# Changing a nanobody against a Leptospirillum copper-binding protein

Target, the copper-binding protein: MAGVLGMVLSGTLALADDMGGGMGDMNGMSNMSSGMGSSSSSPAVGHGKGVVKSLDTKAGTVTITHGPIKEFGWKGMTMAFSVKHRSFLSSLKKGEQVQFDVIQDNNGPVITKIEERP

Starting binder, a nanobody: QVQLVESVGGLVQPGDSLRLSCAASGPPFSLYSLAWFRQVPGKEREFVSHINNAGLTSYADSVEGRFTISRDSAKRTVYLQMNTLAPEDTAAYYCAAGRNSFIQPDSTASYDSWGQGTLVTVSS

Structure prediction before any mutation:
């Protein structure tokens, strides 16, 4: 488990054009302790509020016009999100005000929790 | 690293439609999120739209419902379909690419490759 590997640092770190460092600061990875099964490395969770603009049940996505998501530095915009569970889409309707939790995945933002807010 | 070339823009009337394209060459197209920004002289570049490498899209409030971004992997091209154009849409439009753009799609810092820009003028 010597993934500590300075190999990540093998000169390539100077290139600064690394992939989407959604975890940017590599928090949690540099602190590998006993090198086994630590479950402390969770992705940052963003918290958003907005209005549902559309649903795409085939794609498993919901489009939301939302306000800022401070944890990610996002301003308000209209954005398509994947949902972690397709059942979330069954309980949503166009025009609903919602609040939601979102994580950043390699394939884009994924809603992990979403609730209607009257 | 990736080279981006926008199509020629144009002069159009209010209410018209125009489609911009941006061809990408160099590294594999599938690695990039792509975006359109626009700039009026004297102002900072403004986010217009973004499409990530999985096809998820986002739009600035000012263009949502009127503009549509899409990508075509076979042609290595991103498009911006602009409908219902208004004089306030007059700007230089820039195509942008980055590998980190899905972190903050509306920030110019997320994109490390840019096209030269193309002028769209909507008569007033």
């Amino acid at each position: 488990m010597a993934g500590v590997l300075g190999m990540v640092l093998s000169g390539t770190l100077a290139l600064a054009d690394d992939m989407g460092g959604g975890m940017g600061d590599m928090n949690g990875m540099s602190n590998m302790s006993s090198g086994m099964g630590s479950s402390s490395s969770s992705p940052a969770v963003g918290h958003g509020k907005g209005v549902v603009k559309s649903l795409d049940t085939k794609a498993g996505t919901v489009t939301i016009t939302h306000g800022p998501i401070k944890e990610f530095g996002w301003k308000g915009m209209t954005m398509a999100f994947s949902v972690k569970h397709r059942s979330f889409l069954s309980s949503l309707k166009k025009g609903e005000q919602v609040q939601f939790d979102v994580i950043q995945d390699n394939n884009g933002p994924v809603i992990t929790k979403i609730e209607e807010r009257p | 690293q990736v080279q981006l070339v926008e199509s020629v823009g144009g002069l159009v009337q209010p209410g018209d439609s125009l489609r911009l394209s941006c061809a990408a060459s160099g590294p594999p197209f599938s690695l990039y999120s792509l975006a359109w920004f626009r700039q009026v002289p004297g102002k900072e570049r403004e986010f217009v739209s973004h499409i990530n490498n999985a096809g998820l899209t986002s739009y600035a409030d000012s263009v949502e419902g009127r503009f549509t971004i899409s990508r075509d992997s076979a042609k290595r091209t991103v498009y911006l379909q602009m409908n219902t154009l208004a004089p306030e849409d007059t700007a230089a439009y820039y195509c942008a690419a980055g590998r980190n753009s899905f972190i903050q799609p509306d920030s110019t810092a997320s994109y490390d490759s840019w096209g030269q820009g193309t002028l769209v003028t909507v008569s007033s």

The site covered the target's stretch from Phe72 to Ser82, its Gln104 to Gly108 turn, and nearby strand residues. The binder's CDR2 loop paired backbones with the strand carrying Thr78 and Ala80, while CDR3 lay against Gly73 to Met77. Framework Glu64 formed a salt bridge with target Lys53.

Numbering ran sequentially along each chain, without an antibody scheme. All structures and outcomes were computed predictions, not measurements. Each design was made from, and compared with, the best so far, called the baseline.

## Design 1: serine 58 to isoleucine, glutamine 104 to methionine

Honestly, this mutant looked like a big step backward in the prediction. Binder Ser58 had rested against target Met79, and binder Gln104 had hydrogen-bonded to target Gly73's backbone. No reliable pose emerged. Crowding by isoleucine or loss of the polar amide could have been responsible.

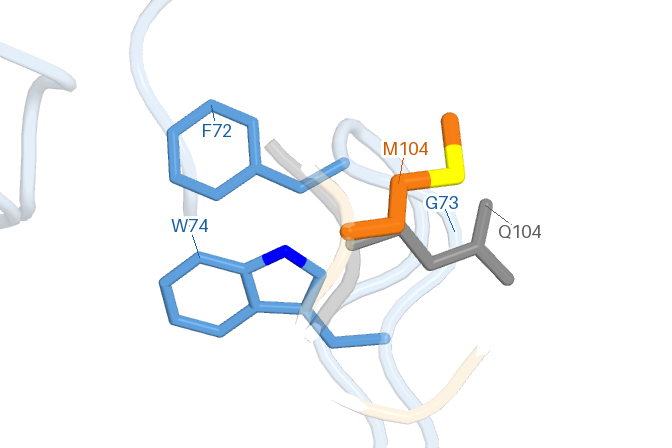
Glutamine 104 to methionine, overlaid on the earlier pose near Phe72, Gly73 and Trp74, with the old side chain gray, the new orange and target residues blue. Only one of the repeated predictions is pictured each time, with dashes for its possible hydrogen bonds; a bond that most other predictions lack is treated as absent in the text.

## Design 2: asparagine 53 to glycine, leucine 56 to alanine

These changes loosened the predicted grip sharply. Binder Asn53 had grazed target Asn106, and Leu56 had lightly touched a patch including target Thr61, Ala80 and Pro109. The complex became uncertain, perhaps because alanine covered less surface or glycine made CDR2 floppier.

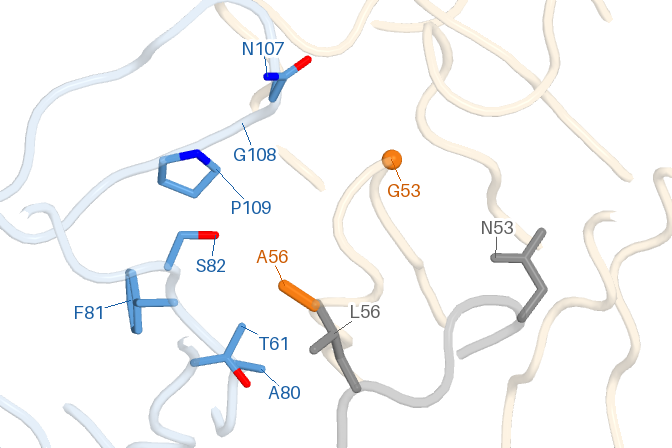
Leucine 56 to alanine and asparagine 53 to glycine, with target Thr61, Ala80 and Asn107.

## Design 3: asparagine 52 to glutamine

One would have expected this variant to bind about as tightly as the baseline. Binder Asn52 had hydrogen-bonded to target Asn107's backbone, whereas the longer glutamine only brushed Asn107 to Pro109. A new backbone hydrogen bond from binder Ile103 to target Gln104 may have compensated. The change was not kept.

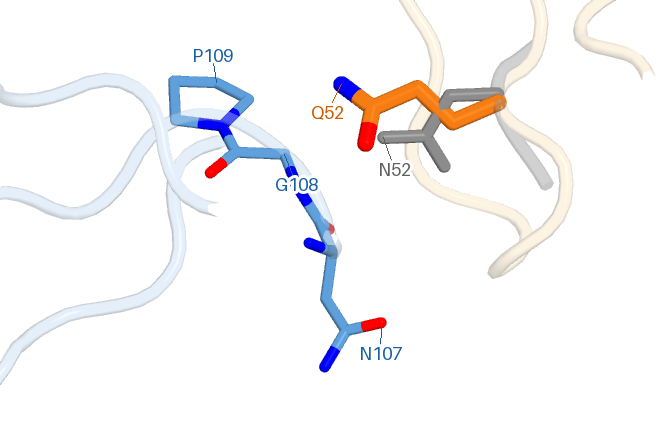
Asparagine 52 to glutamine beside target Asn107, Gly108 and Pro109.

## Design 4: leucine 56 to arginine, isoleucine 103 to leucine

As modelled, this pair looked like a step backward, and its placement was unresolved. Arginine brought a long, charged side chain to the uncharged patch beneath binder Leu56. Leucine shifted the branching at Ile103, whose backbone had bonded to target Trp74. Either could have hurt.

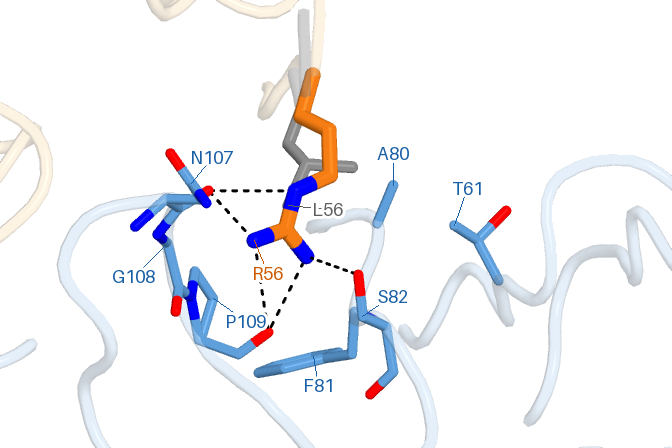
Leucine 56 to arginine near target Thr61, Ala80 and Pro109.

## Design 5: leucine 56 to threonine, tyrosine 59 to serine

The binder was given two small hydroxyl side chains, and its computed hold weakened greatly. Binder Tyr59 had paired backbones with target Thr78, and Leu56 had skimmed the neighbouring patch. No trustworthy pose remained. Losing hydrophobic bulk at either position might have unsettled CDR2.

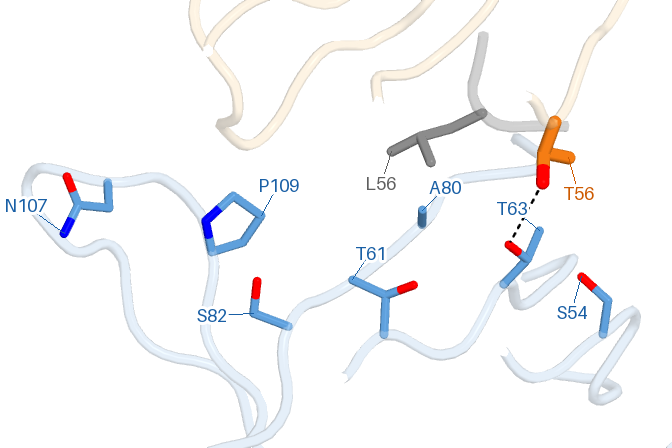
Leucine 56 to threonine near target Thr61, Thr63 and Ala80.

## Design 6: threonine 57 to tyrosine, aspartate 106 to tryptophan

This variant was expected to bind more weakly. Binder Tyr57 kept the backbone bond to target Ala80 and added a hydrogen bond to Thr63. Binder Trp106 spread over target Gly73, Trp74, Lys75 and Met77, but lacked aspartate's bond to the Lys75 backbone.

The pose shifted, pulling binder Gln104 off target Gly73 and binder Pro105 off target Trp74. The larger rings seemed to gain contact at their neighbours' expense.

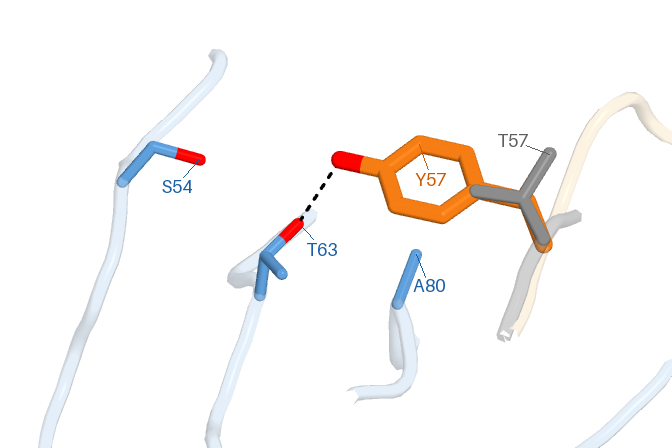
Threonine 57 to tyrosine with target Ser54, Thr63 and Ala80.

## Design 7: glutamine 104 to aspartate

The prediction made this mutant look like a setback. Binder Gln104 had bonded to target Gly73's backbone and leaned on Trp74; with aspartate, the arrangement was uncertain. Aspartate is shorter and cannot donate a side-chain hydrogen bond to a carbonyl, which might also explain trouble with the earlier methionine, another non-donor.

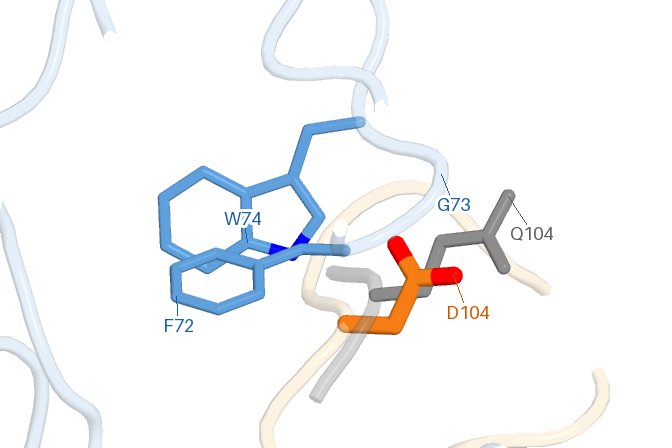
Glutamine 104 to aspartate near target Phe72, Gly73 and Trp74.

## Design 8: isoleucine 103 to alanine

Trimming this side chain loosened the modelled grip and left no dependable pose. Binder Ile103 had bonded to target Trp74 through its backbone, which alanine also has. The contacts therefore did not explain the loss, though isoleucine's branched bulk may have shaped CDR3.

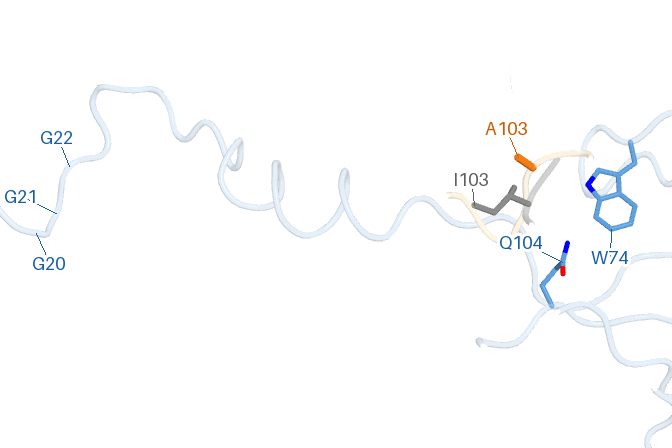
Isoleucine 103 to alanine with target Trp74, Gln104 and Gly20 to Gly22.

## Design 9: asparagine 52 to aspartate

One would have expected far weaker binding from this variant. The binder's hydrogen bond to target Asn107 gave way to an unresolved complex. Glutamine had been tolerated without that bond, so the likelier problem was a negative charge near the target's backbone carbonyls.

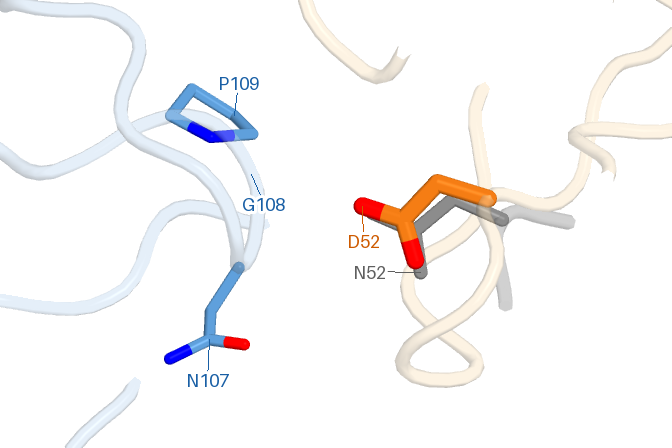
Asparagine 52 to aspartate beside target Asn107, Gly108 and Pro109.

## Design 10: tyrosine 59 to glycine

This mutant looked worse in the model, which could not place it reliably. Binder Tyr59 had paired backbones with target Thr78. Glycine can make that bond but favors strands poorly, so the tyrosine side chain may have steadied the pairing.

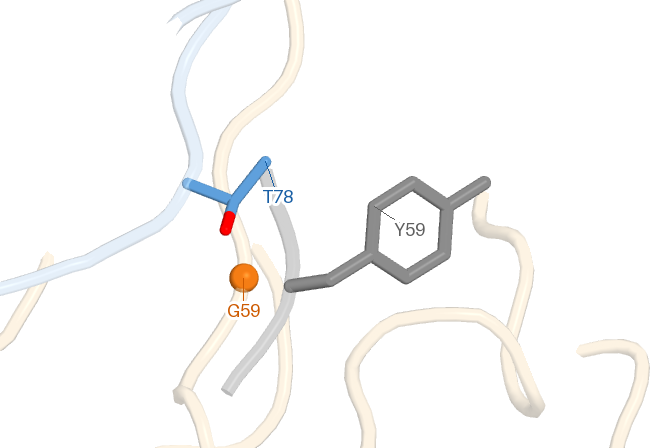
Tyrosine 59 to glycine beside target Thr78.

## Design 11: serine 33 to histidine

The binder was altered in CDR1, and its predicted grip tightened. Neither serine nor histidine touched the target consistently, so the contacts offered no explanation. Indirect support of neighbouring loops was possible. His33 entered the baseline.

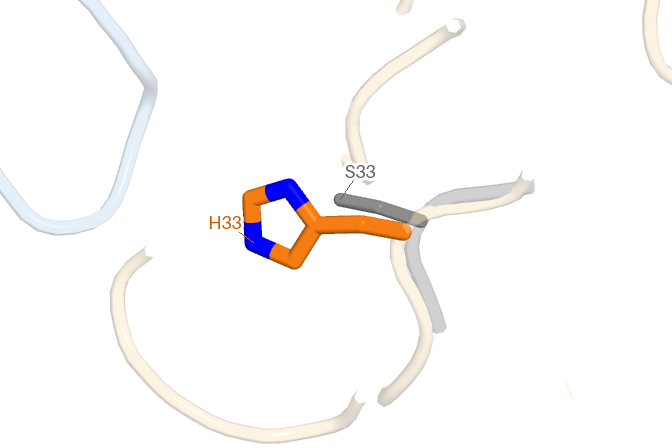
Serine 33 to histidine, with no target residue close enough to draw.

## Design 12: aspartate 106 to glutamine

This variant was expected to bind much more tightly. Like aspartate, binder Gln106 hydrogen-bonded to target Lys75's backbone and rested on Met77, but it also packed against Lys75. The pose shifted, and binder Gln104 stopped packing on target Gly73.

A longer, neutral side chain probably suited this loop by adding contact while keeping the hydrogen bond that tryptophan had lacked. Gln106 was carried forward.

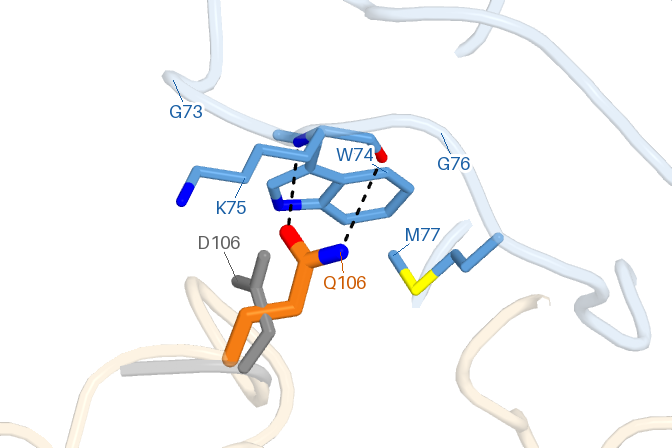
Aspartate 106 to glutamine along target Gly73 to Met77, with the old binder overlaid on the new pose.

## Design 13: serine 101 to methionine

Honestly, the modelled mutant looked like a step backward. Binder Ser101 had made no lasting contact, whereas methionine lay against target Asn106. The pose moved, and binder Gln104 regained its packing on target Gly73. These gains did not explain the decline, though a hydrophobic side chain may have suited that polar turn poorly.

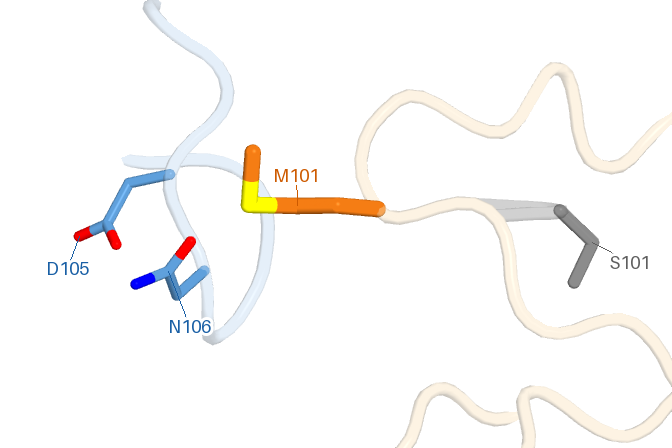
Serine 101 to methionine near target Asp105 and Asn106, with the old binder overlaid on the new pose.

## Design 14: threonine 57 to proline, serine 58 to alanine

These changes strengthened the computed hold. In a shifted pose, binder Pro57 kept the backbone bond to target Ala80, necessarily through its carbonyl, and added packing on that residue. Binder Ala58 sat against target Met79, as serine had.

Proline may have stiffened CDR2, and alanine may have matched methionine's nonpolar surface better. Neither was tested alone, and both joined the baseline.

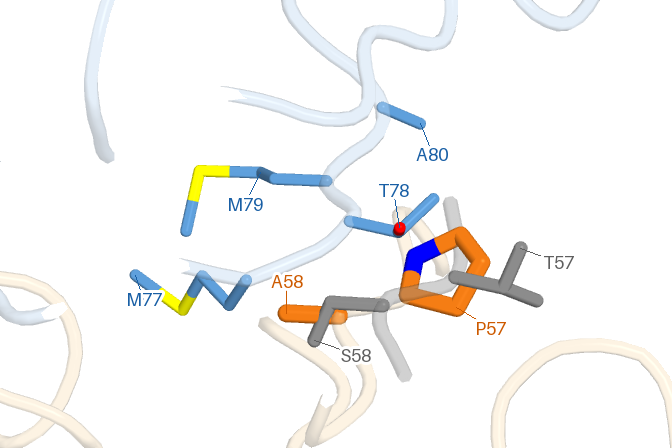
Threonine 57 to proline and serine 58 to alanine along target Met77 to Ala80.

## Design 15: asparagine 100 to lysine

One would have expected essentially unchanged binding. Neither side chain at this CDR3 position engaged the target steadily. Binder Gln104 packed on target Gly73 again, and binder Gln106 gained a bond to target Gly76's backbone, without evident benefit. The baseline stood.

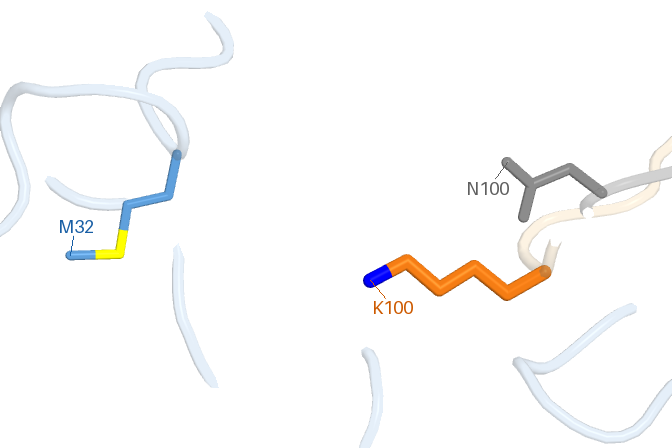
Asparagine 100 to lysine with target Met32.

## Design 16: tyrosine 59 to methionine, glutamine 106 to tyrosine

In the prediction, this pair looked like a major setback, with no credible pose. It removed the ring from the binder residue paired with target Thr78, and put one where glutamine had fitted against target Lys75 and Met77. Both changes echoed earlier losses, so neither could be singled out.

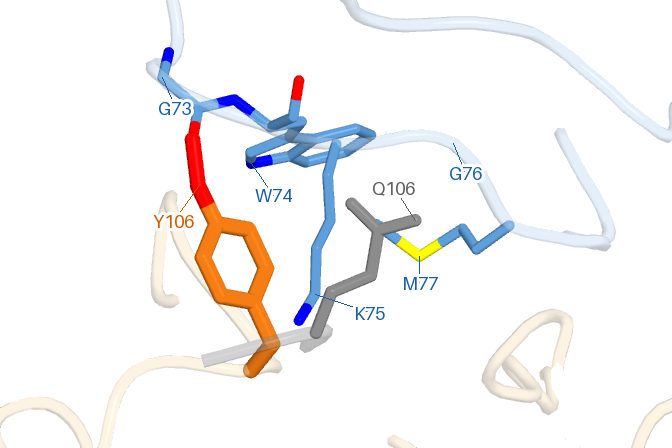
Glutamine 106 to tyrosine along target Gly73 to Met77.

## Design 17: asparagine 53 to serine, aspartate 112 to serine

The binder took two serines, and its predicted grip stayed about the same. Binder position 53 went from grazing target Asn107 to grazing Asn106, while 112 still lacked steady contact, so both seemed peripheral. The pose shifted and the same extra contacts as in design 15 appeared. Neither change was kept.

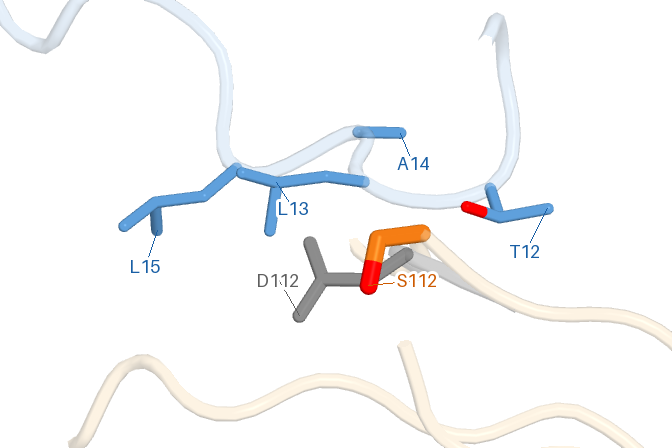
Aspartate 112 to serine near target Thr12 to Leu15, with the old binder overlaid on the new pose.

## The best design

Design 14 was best overall, carrying His33, Pro57, Ala58 and Gln106. Its interface was modelled with confidence, and its predicted binding was far better than at the start.

Final binder: QVQLVESVGGLVQPGDSLRLSCAASGPPFSLYHLAWFRQVPGKEREFVSHINNAGLPAYADSVEGRFTISRDSAKRTVYLQMNTLAPEDTAAYYCAAGRNSFIQPQSTASYDSWGQGTLVTVSS

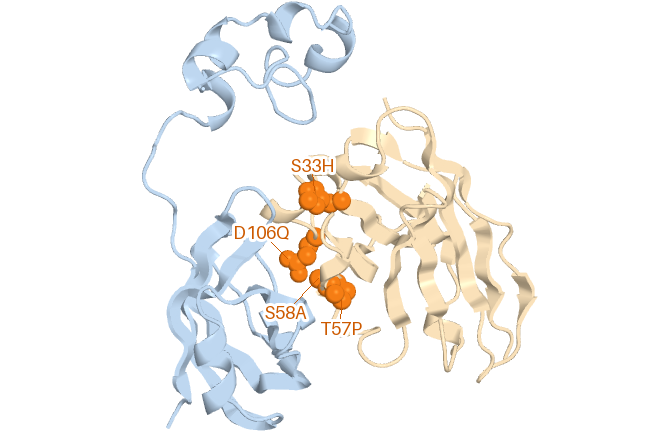
The final complex, with the target pale blue, the binder pale orange and changed side chains as orange spheres.

## What the predictions favored

Along the target's Thr78 to Ala80 strand, the predictions favored backbone pairing through binder Pro57 and Tyr59, with small Ala58 against Met79. Hydrophobic binder Leu56 covered target Thr61 and Ala80, and binder Glu64, never varied, held the salt bridge to target Lys53.

At the target's Gly73 to Met77 stretch, they favored long, neutral amides at binder positions 104 and 106 that could reach the backbone. Alongside these, branched Ile103 bonded to target Trp74, and Pro105 packed on Trp74 and Met77. Binder Phe102 covered target Asn106 and Gly108, while His33 helped without steady contact.

They disfavored aspartate at binder positions 52 and 104, methionine at 101, alanine at 103 and glycine at 59. Designs that replaced Leu56 or put an aromatic ring at 106 also fared worse, though always with a second change present. Extra contacts alone did not ensure better predicted binding.